This site on a bacterial transcriptional regulator posed a problem of mixed chemistry. Its helices presented a hydrophobic patch with acidic and basic side chains close by, so an antibody Fv had to cover the greasy surface while accommodating the charges around it. All structures and binding effects here were computed, not measured, and may be mistaken.

Target: MALTSDFKKTIRDRAQNDKSFRQALLIEAVSELLADNLDVAKSLLRDYINATIAFEPLAKKIHKNSKSLQRMFSKSGNPTAESLFSVISVLQEAEGIKLTVSVAH

Starting Fv: VH: EVQLVESGGGLVQPGGSLRLSCEASEIPLRLQVMNWVRQAPGKGLEWVSIIWPGDSTNYADSVKGRFTISRDNSKNTMYLQMNSLRAEDTAVYYCARTRFVTQRMFWGQGTLVTVSS VL: QSVLTQPPSVSAAPGQKVTISCSGSSSNIGRYPVSWYQQLPGTAPKLLIYDNNKRASGIPDRFSGSKSGTSATLGITGLQTGDEADYYCGTADDNFKKTVFGGGTKLTVL

Predicted complex (target, then binder):
């Protein structure tokens, strides 16, 4: 209960004030998606969104209901691929980065 | 496979300087959270420095003002510039790629730095 | 002077189990996830456990991790002679700006 709150507050506080940290957080979220770790990726994306754009403006930008989007990224939520990629696209633009992939064998 | 290869270690006198390199295969270092960690002979692990994707950095108190972490993205290489070296800086130096939120480090094989008269 | 405290050594016979403790504070273990590393003689550290209790890829299920309050524990069951190594706990500190490690524990399999 308190441990989860303290951890999330630490993430949010630094993400609000440290661009390098925000970039690292977004990169890590996408990396977890590619590793099939959806629960970790959802948690990281929630923390990033809450520290930056917030869910209401994000939902408006991708033409979705805000409560619905928040529920998709909750612990029990199961976002569609369309929702995930729409969110990631908006977050990349907001952060001013372009994520690319490379192959490791 | 992804590999981290350290180089540039060697014997140096107290007060001297040395630059370590860490080259990564198959992944772009510019997108990684990277660390240097050292281990003195027969001793434990000691964190040295971190560099973030946007080039923000942090240092252990024992090396602040003497060591500088950097990277050259065109060479996919991270560096540790070590100045004003002391005998207590003698260690194997590891570079490590870090997934910081879940606290996962993936280590290179290390390079030995010996600071001795 | 390691920030996290581990016993210097532990030992047990093949096939037995052992636990290795890691004690910290509310500013490190109490706030951030814990990881565990195995260092075989003459080699680099290898990730065993991350996020308190998750095994790294390729690590057998006889290795386990847990965390309670400001302490973490590595458990190893079915000990094998190949498990003789130094074991380190690690975690974050200071808003992820630092990493801190335990002093290491030497495991001997008798």
């Amino acid at each position: 209960m308190a441990l989860t709150s303290d951890f999330k507050k630490t993430i949010r506080d630094r993400a609000q004030n440290d661009k390098s940290f925000r970039q690292a957080l977004l990169i890590e979220a996408v990396s977890e998606l590619l590793a099939d770790n959806l629960d970790v990726a959802k948690s990281l994306l929630r923390d990033y969104i809450n520290a930056t754009i917030a869910f209401e403006p994000l939902a408006k930008k991708i033409h979705k209901n805000s409560k619905s989007l928040q529920r998709m990224f909750s612990k029990s939520g199961n976002p569609t691929a369309e929702s995930l990629f729409s969110v990631i696209s908006v977050l990349q633009e907001a952060e001013g980065i372009k994520l690319t992939v490379s192959v490791a064998h | 496979e992804v590999q981290l290869v350290e180089s540039g270690g060697g014997l140096v006198q107290p007060g001297g300087s040395l630059r370590l390199s860490c080259e990564a295969s198959e992944i772009p270092l510019r997108l990684q959270v990277m660390n240097w960690v050292r281990q003195a002979p027969g001793k434990g692990l000691e964190w040295v420095s971190i560099i973030w994707p946007g080039d923000s950095t942090n240092y252990a108190d024992s090396v602040k003002g003497r060591f500088t972490i950097s990277r050259d993205n065109s060479k996919n290489t991270m560096y540790l510039q070590m100045n004003s070296l002391r005998a207590e800086d003698t260690a194997v130096y590891y570079c490590a790629r870090t997934r910081f939120v879940t606290q996962r480090m993936f280590w290179g094989q290390g390079t030995l730095v010996t600071v001795s008269s | 002077q390691s920030v996290l405290t581990q016993p210097p050594s532990v030992s047990a016979a093949p096939g037995q189990k052992v636990t290795i403790s890691c004690s910290g504070s509310s500013s490190n273990i109490g706030r951030y996830p814990v990881s565990w590393y195995q260092q075989l003689p003459g080699t680099a550290p290898k990730l065993l456990i991350y996020d308190n209790n998750k095994r790294a890829s390729g690590i057998p299920d006889r290795f386990s991790g847990s965390k309670s309050g400001t302490s973490a524990t590595l458990g190893i069951t079915g000990l094998q002679t190949g498990d003789e190594a130094d074991y380190y706990c690690g975690t974050a500190d200071d808003n992820f700006k630092k990493t801190v490690f335990g002093g290491g524990t030497k495991l001997t399999v008798l």

Numbering is sequential along each chain, not an antibody scheme. Binder residues carry VH or VL, and unprefixed residues belong to the target.

## Mutant 1: VH T102I

With VH T102I, predicted binding held steady. The threonine in CDR-H3 had only grazed V40, whereas isoleucine packed against it. Elsewhere, the VH R104 salt bridge to E32 and the VL R31 hydrogen bond to T10 disappeared, perhaps offsetting that gain. The starting design was kept.

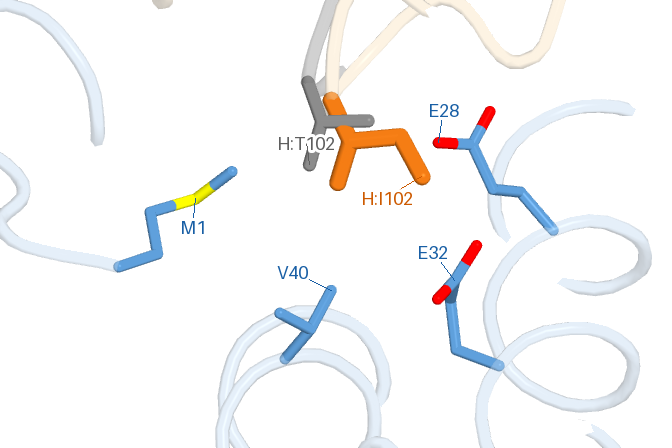
VH T102I near M1, E28, E32 and V40, with the old side chain gray, the new one orange and target residues blue. In every panel, a dashed line is a polar contact in that particular model; some don't hold up in repeat predictions, and the text doesn't count them.

## Mutant 2: VH S56K

The modelled interface after VH S56K was plausibly as stable as before. This CDR-H2 serine had hydrogen-bonded to S20 through its backbone. Lysine instead lay against D18 and S20 and formed a salt bridge with D18, while VH G54 lost its own bond to S20. It looked like an even trade, and the lysine was not adopted.

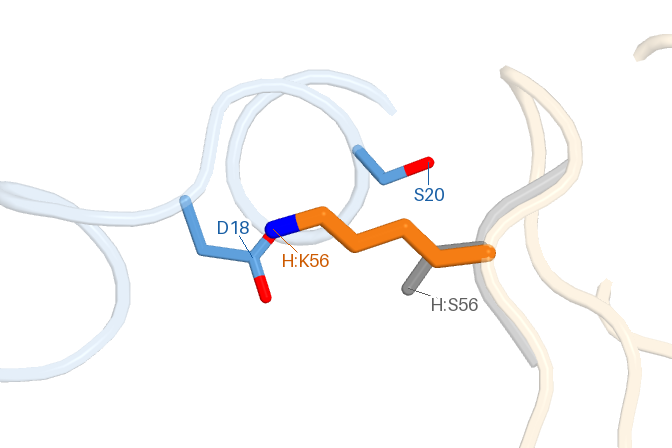
VH S56K beside D18 and S20.

## Mutant 3: VH P53W

Mutant VH P53W showed diminished predicted binding. The CDR-H2 proline had rested on A24 and I27, and with tryptophan the complex could not be placed reliably. A large indole may not fit so close to the helix, and removing proline could also have loosened the loop. Proline stayed.

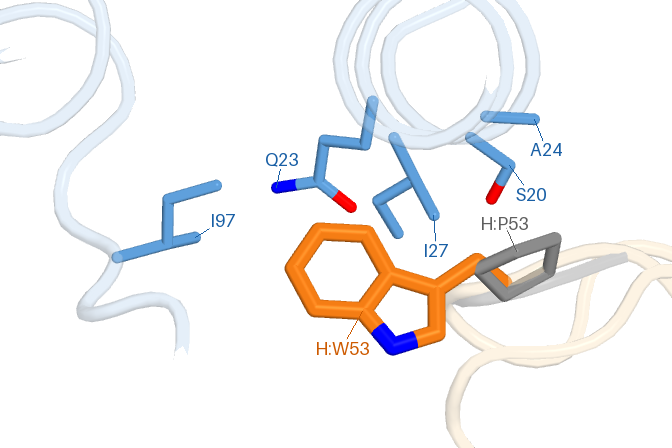
VH P53W with S20, Q23, A24, I27 and I97.

## Mutant 4: VH W52V

The change VH W52V loosened the predicted hold on the target. This CDR-H2 tryptophan had spanned R14, F21 and A24, and the valine variant gave no trustworthy binding geometry. Valine is hydrophobic too, but probably far too short to replace a broad ring lying across that surface. Tryptophan was retained.

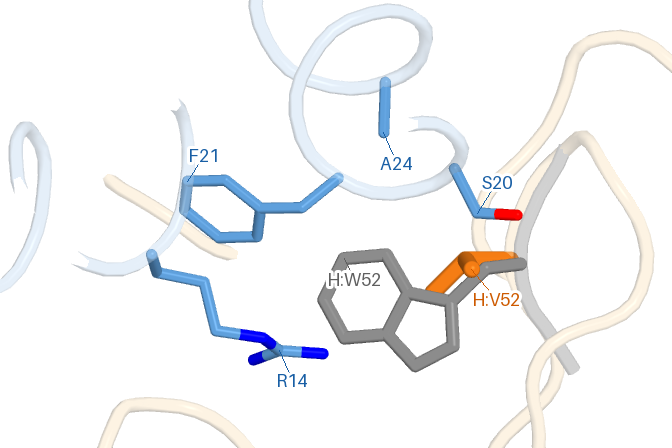
VH W52V with R14, S20, F21 and A24.

## Mutant 5: VH L31N

VH L31N left predicted binding flat against the best design so far. Leucine and asparagine both packed on I27 from CDR-H1, and VH V101 picked up a contact with M1. The spot apparently tolerated a polar side chain of similar size, but with no advantage, leucine remained.

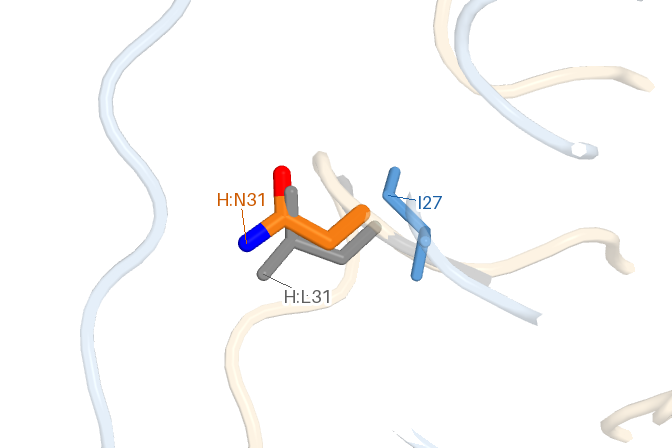
VH L31N next to I27.

## Mutant 6: VH E26N, VH R30D, VL G30M and VL F96L

In the variant combining VH E26N, VH R30D, VL G30M and VL F96L, the predicted interaction was weakened. VH E26 had packed on A104 and H105 and hydrogen-bonded to S102 and H105, while asparagine hardly reached this tail. VH D30 lost the arginine's faint touch on T100, and VL M30 gained packing on D6. VL F96 had covered F7, I11 and F21, but leucine found no lasting contact.

The binding pose also shifted, so no single replacement could be blamed. None was kept.

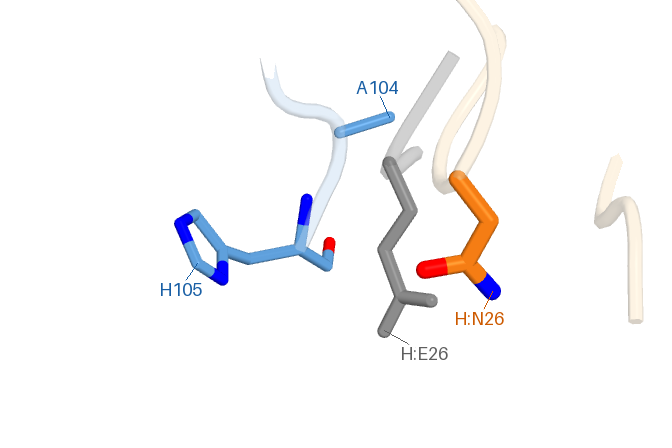
VH E26N near A104 and H105, with the old binder superimposed on the new pose.

## Mutant 7: VH N58A

With VH N58A, computed binding stayed about level. The CDR-H2 asparagine had merely brushed R14, and alanine made no persistent contact. This side chain seemed to contribute little, and the starting design stood.

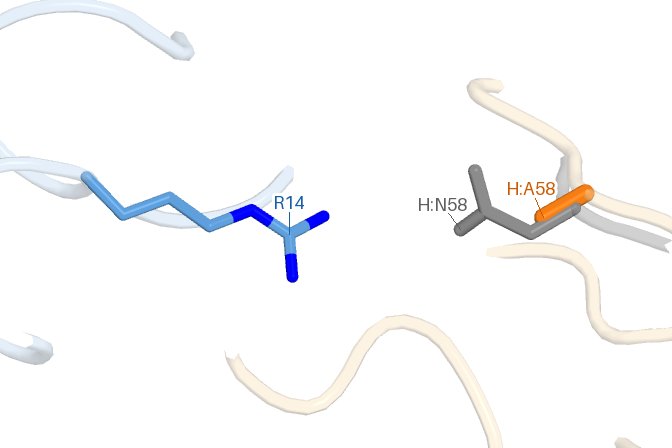
VH N58A near R14.

## Mutant 8: VL F96L

The modelled interface after VL F96L alone was plausibly less stable. Leucine again failed to hold the F7, I11 and F21 patch that phenylalanine had reached from CDR-L3. VH F100 also came away from A24 and L25, and VH G54 lost its bond to S20. The aromatic ring probably both filled the patch and helped seat the neighboring loops, and it stayed.

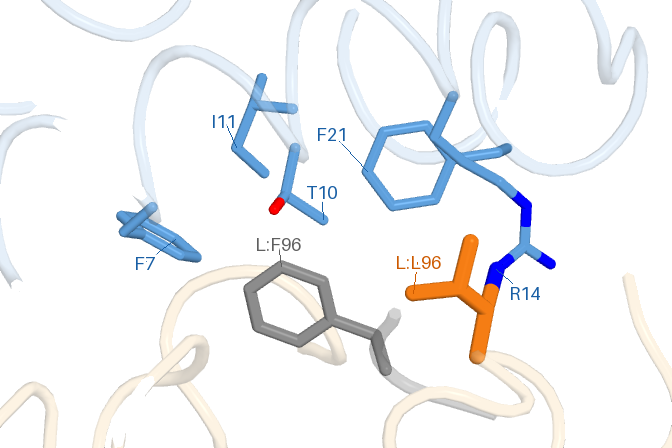
VL F96L with F7, T10, I11, R14 and F21.

## Mutant 9: VL N95G

Mutant VL N95G had enhanced predicted binding. Glycine gave up the asparagine's packing on T10 but preserved the CDR-L3 backbone hydrogen bond to R14. New hydrogen bonds joined VH G54 to Q23 and VL R31 to the D6 backbone, while VH W52 left R14 and VH V101 left F7.

Glycine may have let the loop settle more comfortably, though these mixed changes did not establish a cause. This became the best design so far.

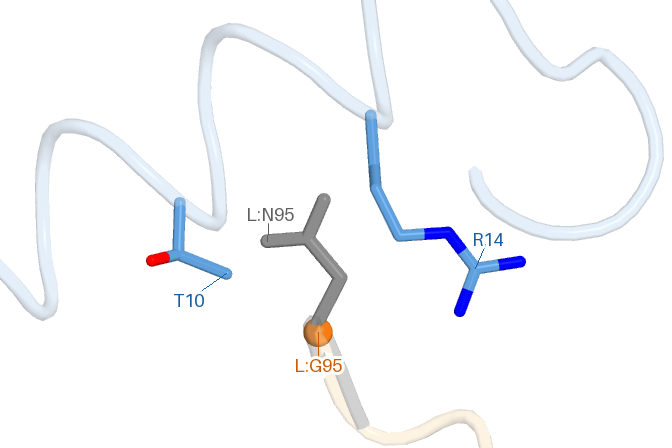
VL N95G beside T10 and R14.

## Mutant 10: VH R104Y

The change VH R104Y made the predicted hold far looser. The CDR-H3 arginine had formed a salt bridge with E32, and the tyrosine variant had no dependable docking arrangement. Losing a positive charge beside an acidic patch was a likely factor. However, mutant 1 had lost that bridge without a net penalty, so tyrosine may also have disturbed the loop. Arginine stayed.

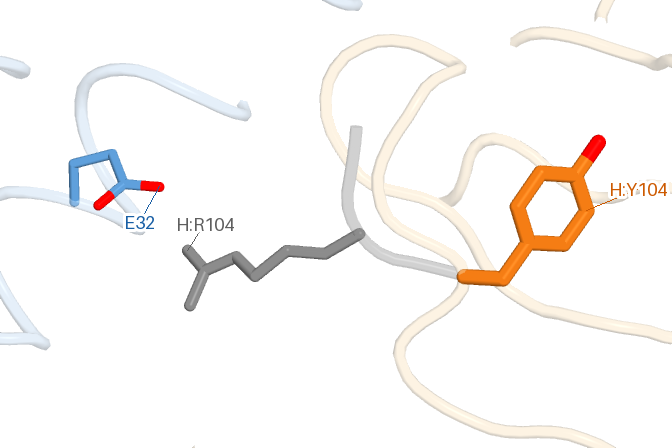
VH R104Y near E32, with the variant superimposed on the earlier design's pose.

## Mutant 11: VH L31Q

VH L31Q raised predicted binding over the best design so far. Glutamine kept the leucine's packing on I27 and added hydrogen bonds to the backbone and side chain of the target's T100. Being one methylene longer than asparagine, it apparently brought its amide within reach of a partner that the shorter residue had missed. It was carried forward.

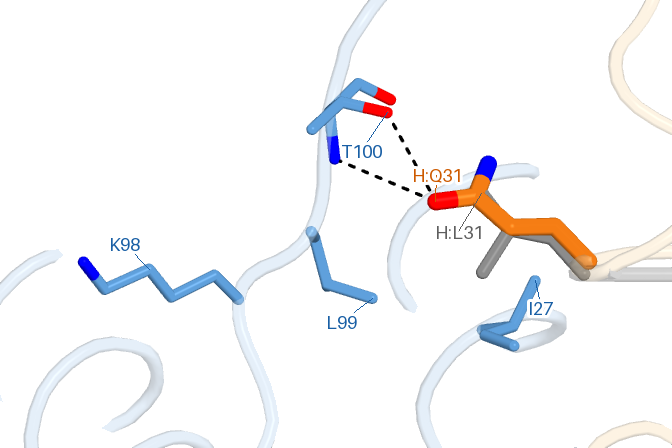
VH L31Q with I27, K98, L99 and T100.

## Mutant 12: VH S56K, VH F100W, VH T102F and VL K97R

In the variant with VH S56K, VH F100W, VH T102F and VL K97R, the predicted interaction was strengthened. In CDR-H3, VH W100 retained the phenylalanine's contacts with F21, A24, L25 and E28 and extended to I11. VH F102 packed on V40, where threonine had only skimmed M1 and E32. VH K56 paired with D18 while keeping the backbone bond to S20. VL R97 lay against R14 as lysine had, despite the nearby like charge.

Fuller hydrophobic coverage was a reasonable explanation, but no replacement could claim the credit, and VH S56K alone had earlier been neutral. All four were carried forward.

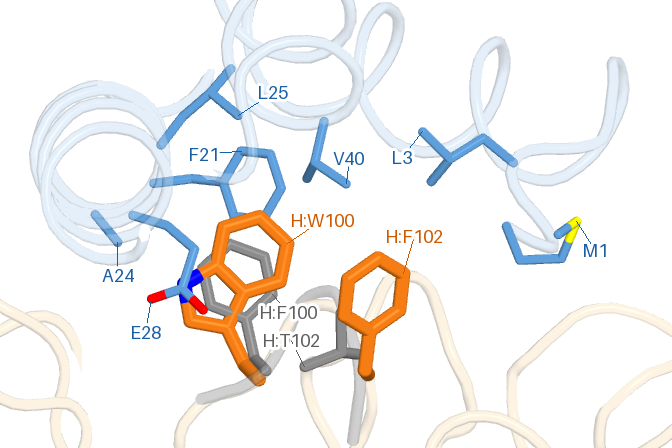
VH F100W and VH T102F with M1, L3, F21, A24, L25, E28 and V40.

## Mutant 13: VH Q31L, VH W100F, VH F102T and VL P33V

With VH Q31L, VH W100F, VH F102T and VL P33V, predicted binding weakened. The VH reversions gave up the hydrogen bond to T100 and the packing on I11 and V40, although CDR-H3 gained backbone bonds to E28. In CDR-L1, valine scarcely met F7, on which proline had packed. Losing glutamine probably contributed, given mutant 11, but the other effects could not be separated. The set was dropped.

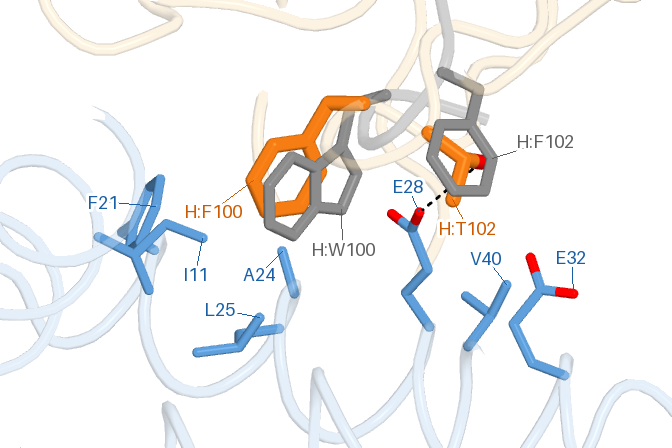
VH W100F and VH F102T with I11, F21, A24, L25, E28, E32 and V40.

## Mutant 14: VH V101M

The modelled interface after VH V101M was plausibly less stable. Methionine kept the valine's contacts with F7, E28 and L44 and also reached E32 and V40. Its CDR-H3 neighbors suffered, however: VH R99 lost its packing on E28, VH W100 left I11, and VH R104 lost its salt bridge to E32. The longer side chain seemed to gain its contacts by crowding out others, so valine stayed.

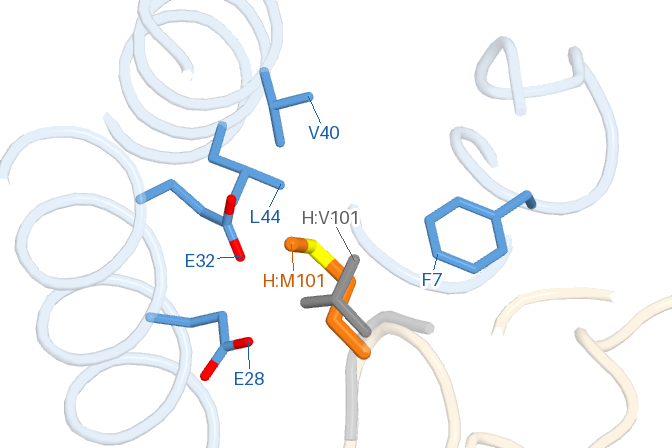
VH V101M among F7, E28, E32, V40 and L44.

## Mutant 15: VH P28I, VH W100F, VH F102T and VL R31I

The mutant carrying VH P28I, VH W100F, VH F102T and VL R31I had diminished predicted binding. In CDR-H1, VH I28 packed along the target's T100, V101 and S102, a stretch that proline had hardly touched. VL I31 exchanged the arginine's hydrogen bond to T10 for packing on D6, and the CDR-H3 reversions again lost I11 and V40. Sharing those reversions with mutant 13 pointed toward the larger aromatics without isolating them. Nothing was adopted.

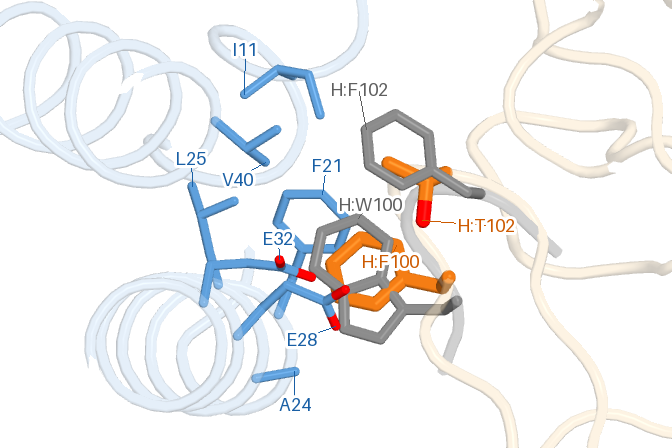
VH W100F and VH F102T beside I11, F21, A24, L25, E28, E32 and V40.

## Mutant 16: VH G54L, VH F102Y, VL K54Y and VL F96L

Changing VH G54L, VH F102Y, VL K54Y and VL F96L together loosened the predicted hold. VH L54 packed on K19, S20 and Q23 in place of the glycine's backbone bonds to S20 and Q23. VH Y102 left V40 to touch M1 and hydrogen-bond with E32 and N37. VL Y54 in CDR-L2 just brushed M1, where lysine had made no stable contact.

VL L96 kept F7, T10 and F21 this time but lost I11. Its earlier solo result made it a suspect, though the others may have contributed. All were discarded.

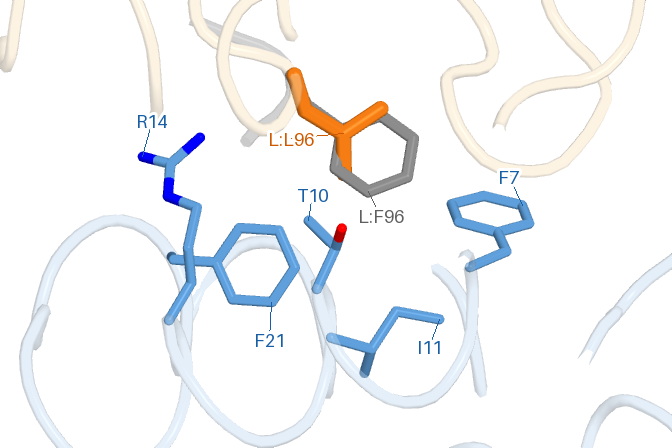
VL F96L against F7, T10, I11, R14 and F21.

## Mutant 17: VH Q31Y

VH Q31Y lowered predicted binding relative to the best design so far. Tyrosine still packed on I27, but the hydrogen bond to the T100 backbone vanished, and VH W100 lost I11. Every residue tried here touched I27, so glutamine's advantage most likely came from its well-placed amide. Glutamine stayed.

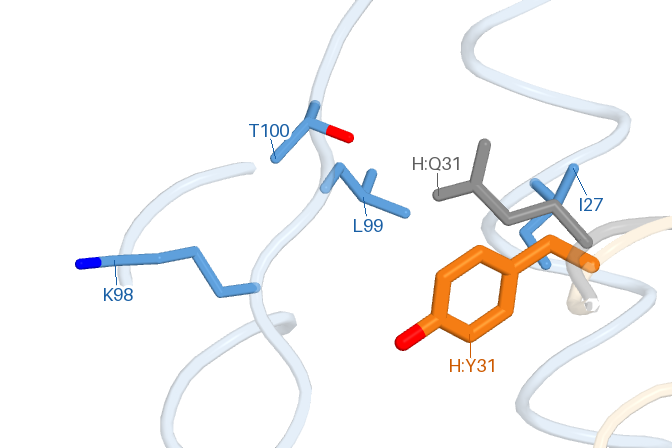
VH Q31Y with I27, K98, L99 and T100.

## Mutant 18: VH R99K

In the VH R99K variant, the predicted interaction was weakened. The CDR-H3 arginine had packed on E28 and formed salt bridges with both E28 and E32, whereas lysine only hydrogen-bonded to S31. Since the charge was conserved, the reach and broad shape of the guanidinium group were probably what mattered. Arginine was retained.

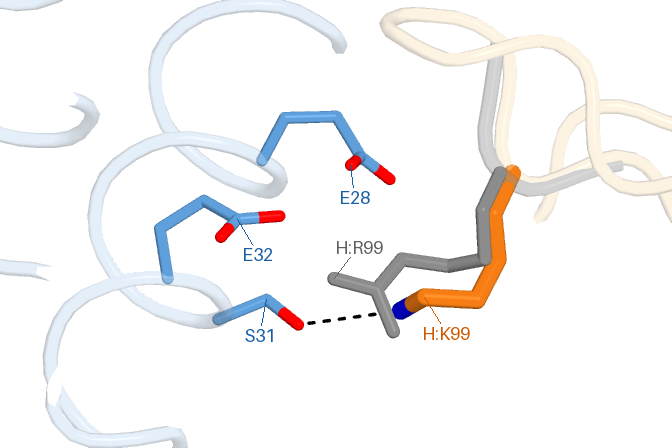
VH R99K with E28, S31 and E32.

## What the target wants from a binder

The best design overall was mutant 12, carrying VH L31Q, S56K, F100W and T102F with VL N95G and K97R. Its predicted binding was far better than that of the start, and its interface was modelled with confidence.

Final Fv: VH: EVQLVESGGGLVQPGGSLRLSCEASEIPLRQQVMNWVRQAPGKGLEWVSIIWPGDKTNYADSVKGRFTISRDNSKNTMYLQMNSLRAEDTAVYYCARTRWVFQRMFWGQGTLVTVSS VL: QSVLTQPPSVSAAPGQKVTISCSGSSSNIGRYPVSWYQQLPGTAPKLLIYDNNKRASGIPDRFSGSKSGTSATLGITGLQTGDEADYYCGTADDGFRKTVFGGGTKLTVL

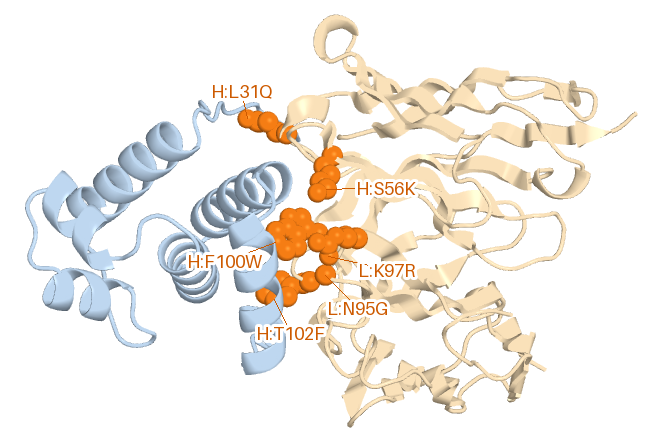
The final complex, with the target pale blue, the binder pale orange and side chains differing from the start as orange spheres.

The predictions favored aromatic coverage of the hydrophobic helical face, with VH W52 across R14, F21 and A24, and VL F96 on F7, I11 and F21. VH W100 reaching I11 and VH F102 on V40 belonged to the preferred combination, though neither was tested alone. Between the large rings, compact residues did best: VH P53 against A24 and I27, and VH V101 against F7 and L44.

Around that core, the models preferred arginines at VH 99 and VH 104 facing the acidic E28 and E32 patch, a glutamine at VH 31 long enough to hydrogen-bond with T100, and glycine at VL 95. VH N58 seemed dispensable, and the VH K56 salt bridge to D18 brought no clear gain by itself.

The predictions argued against shrinking VH W52 or VL F96, enlarging VH P53 or VH V101, and replacing either CDR-H3 arginine, even with lysine at VH 99. Extra contacts at one position were a poor guide when its neighbors lost theirs.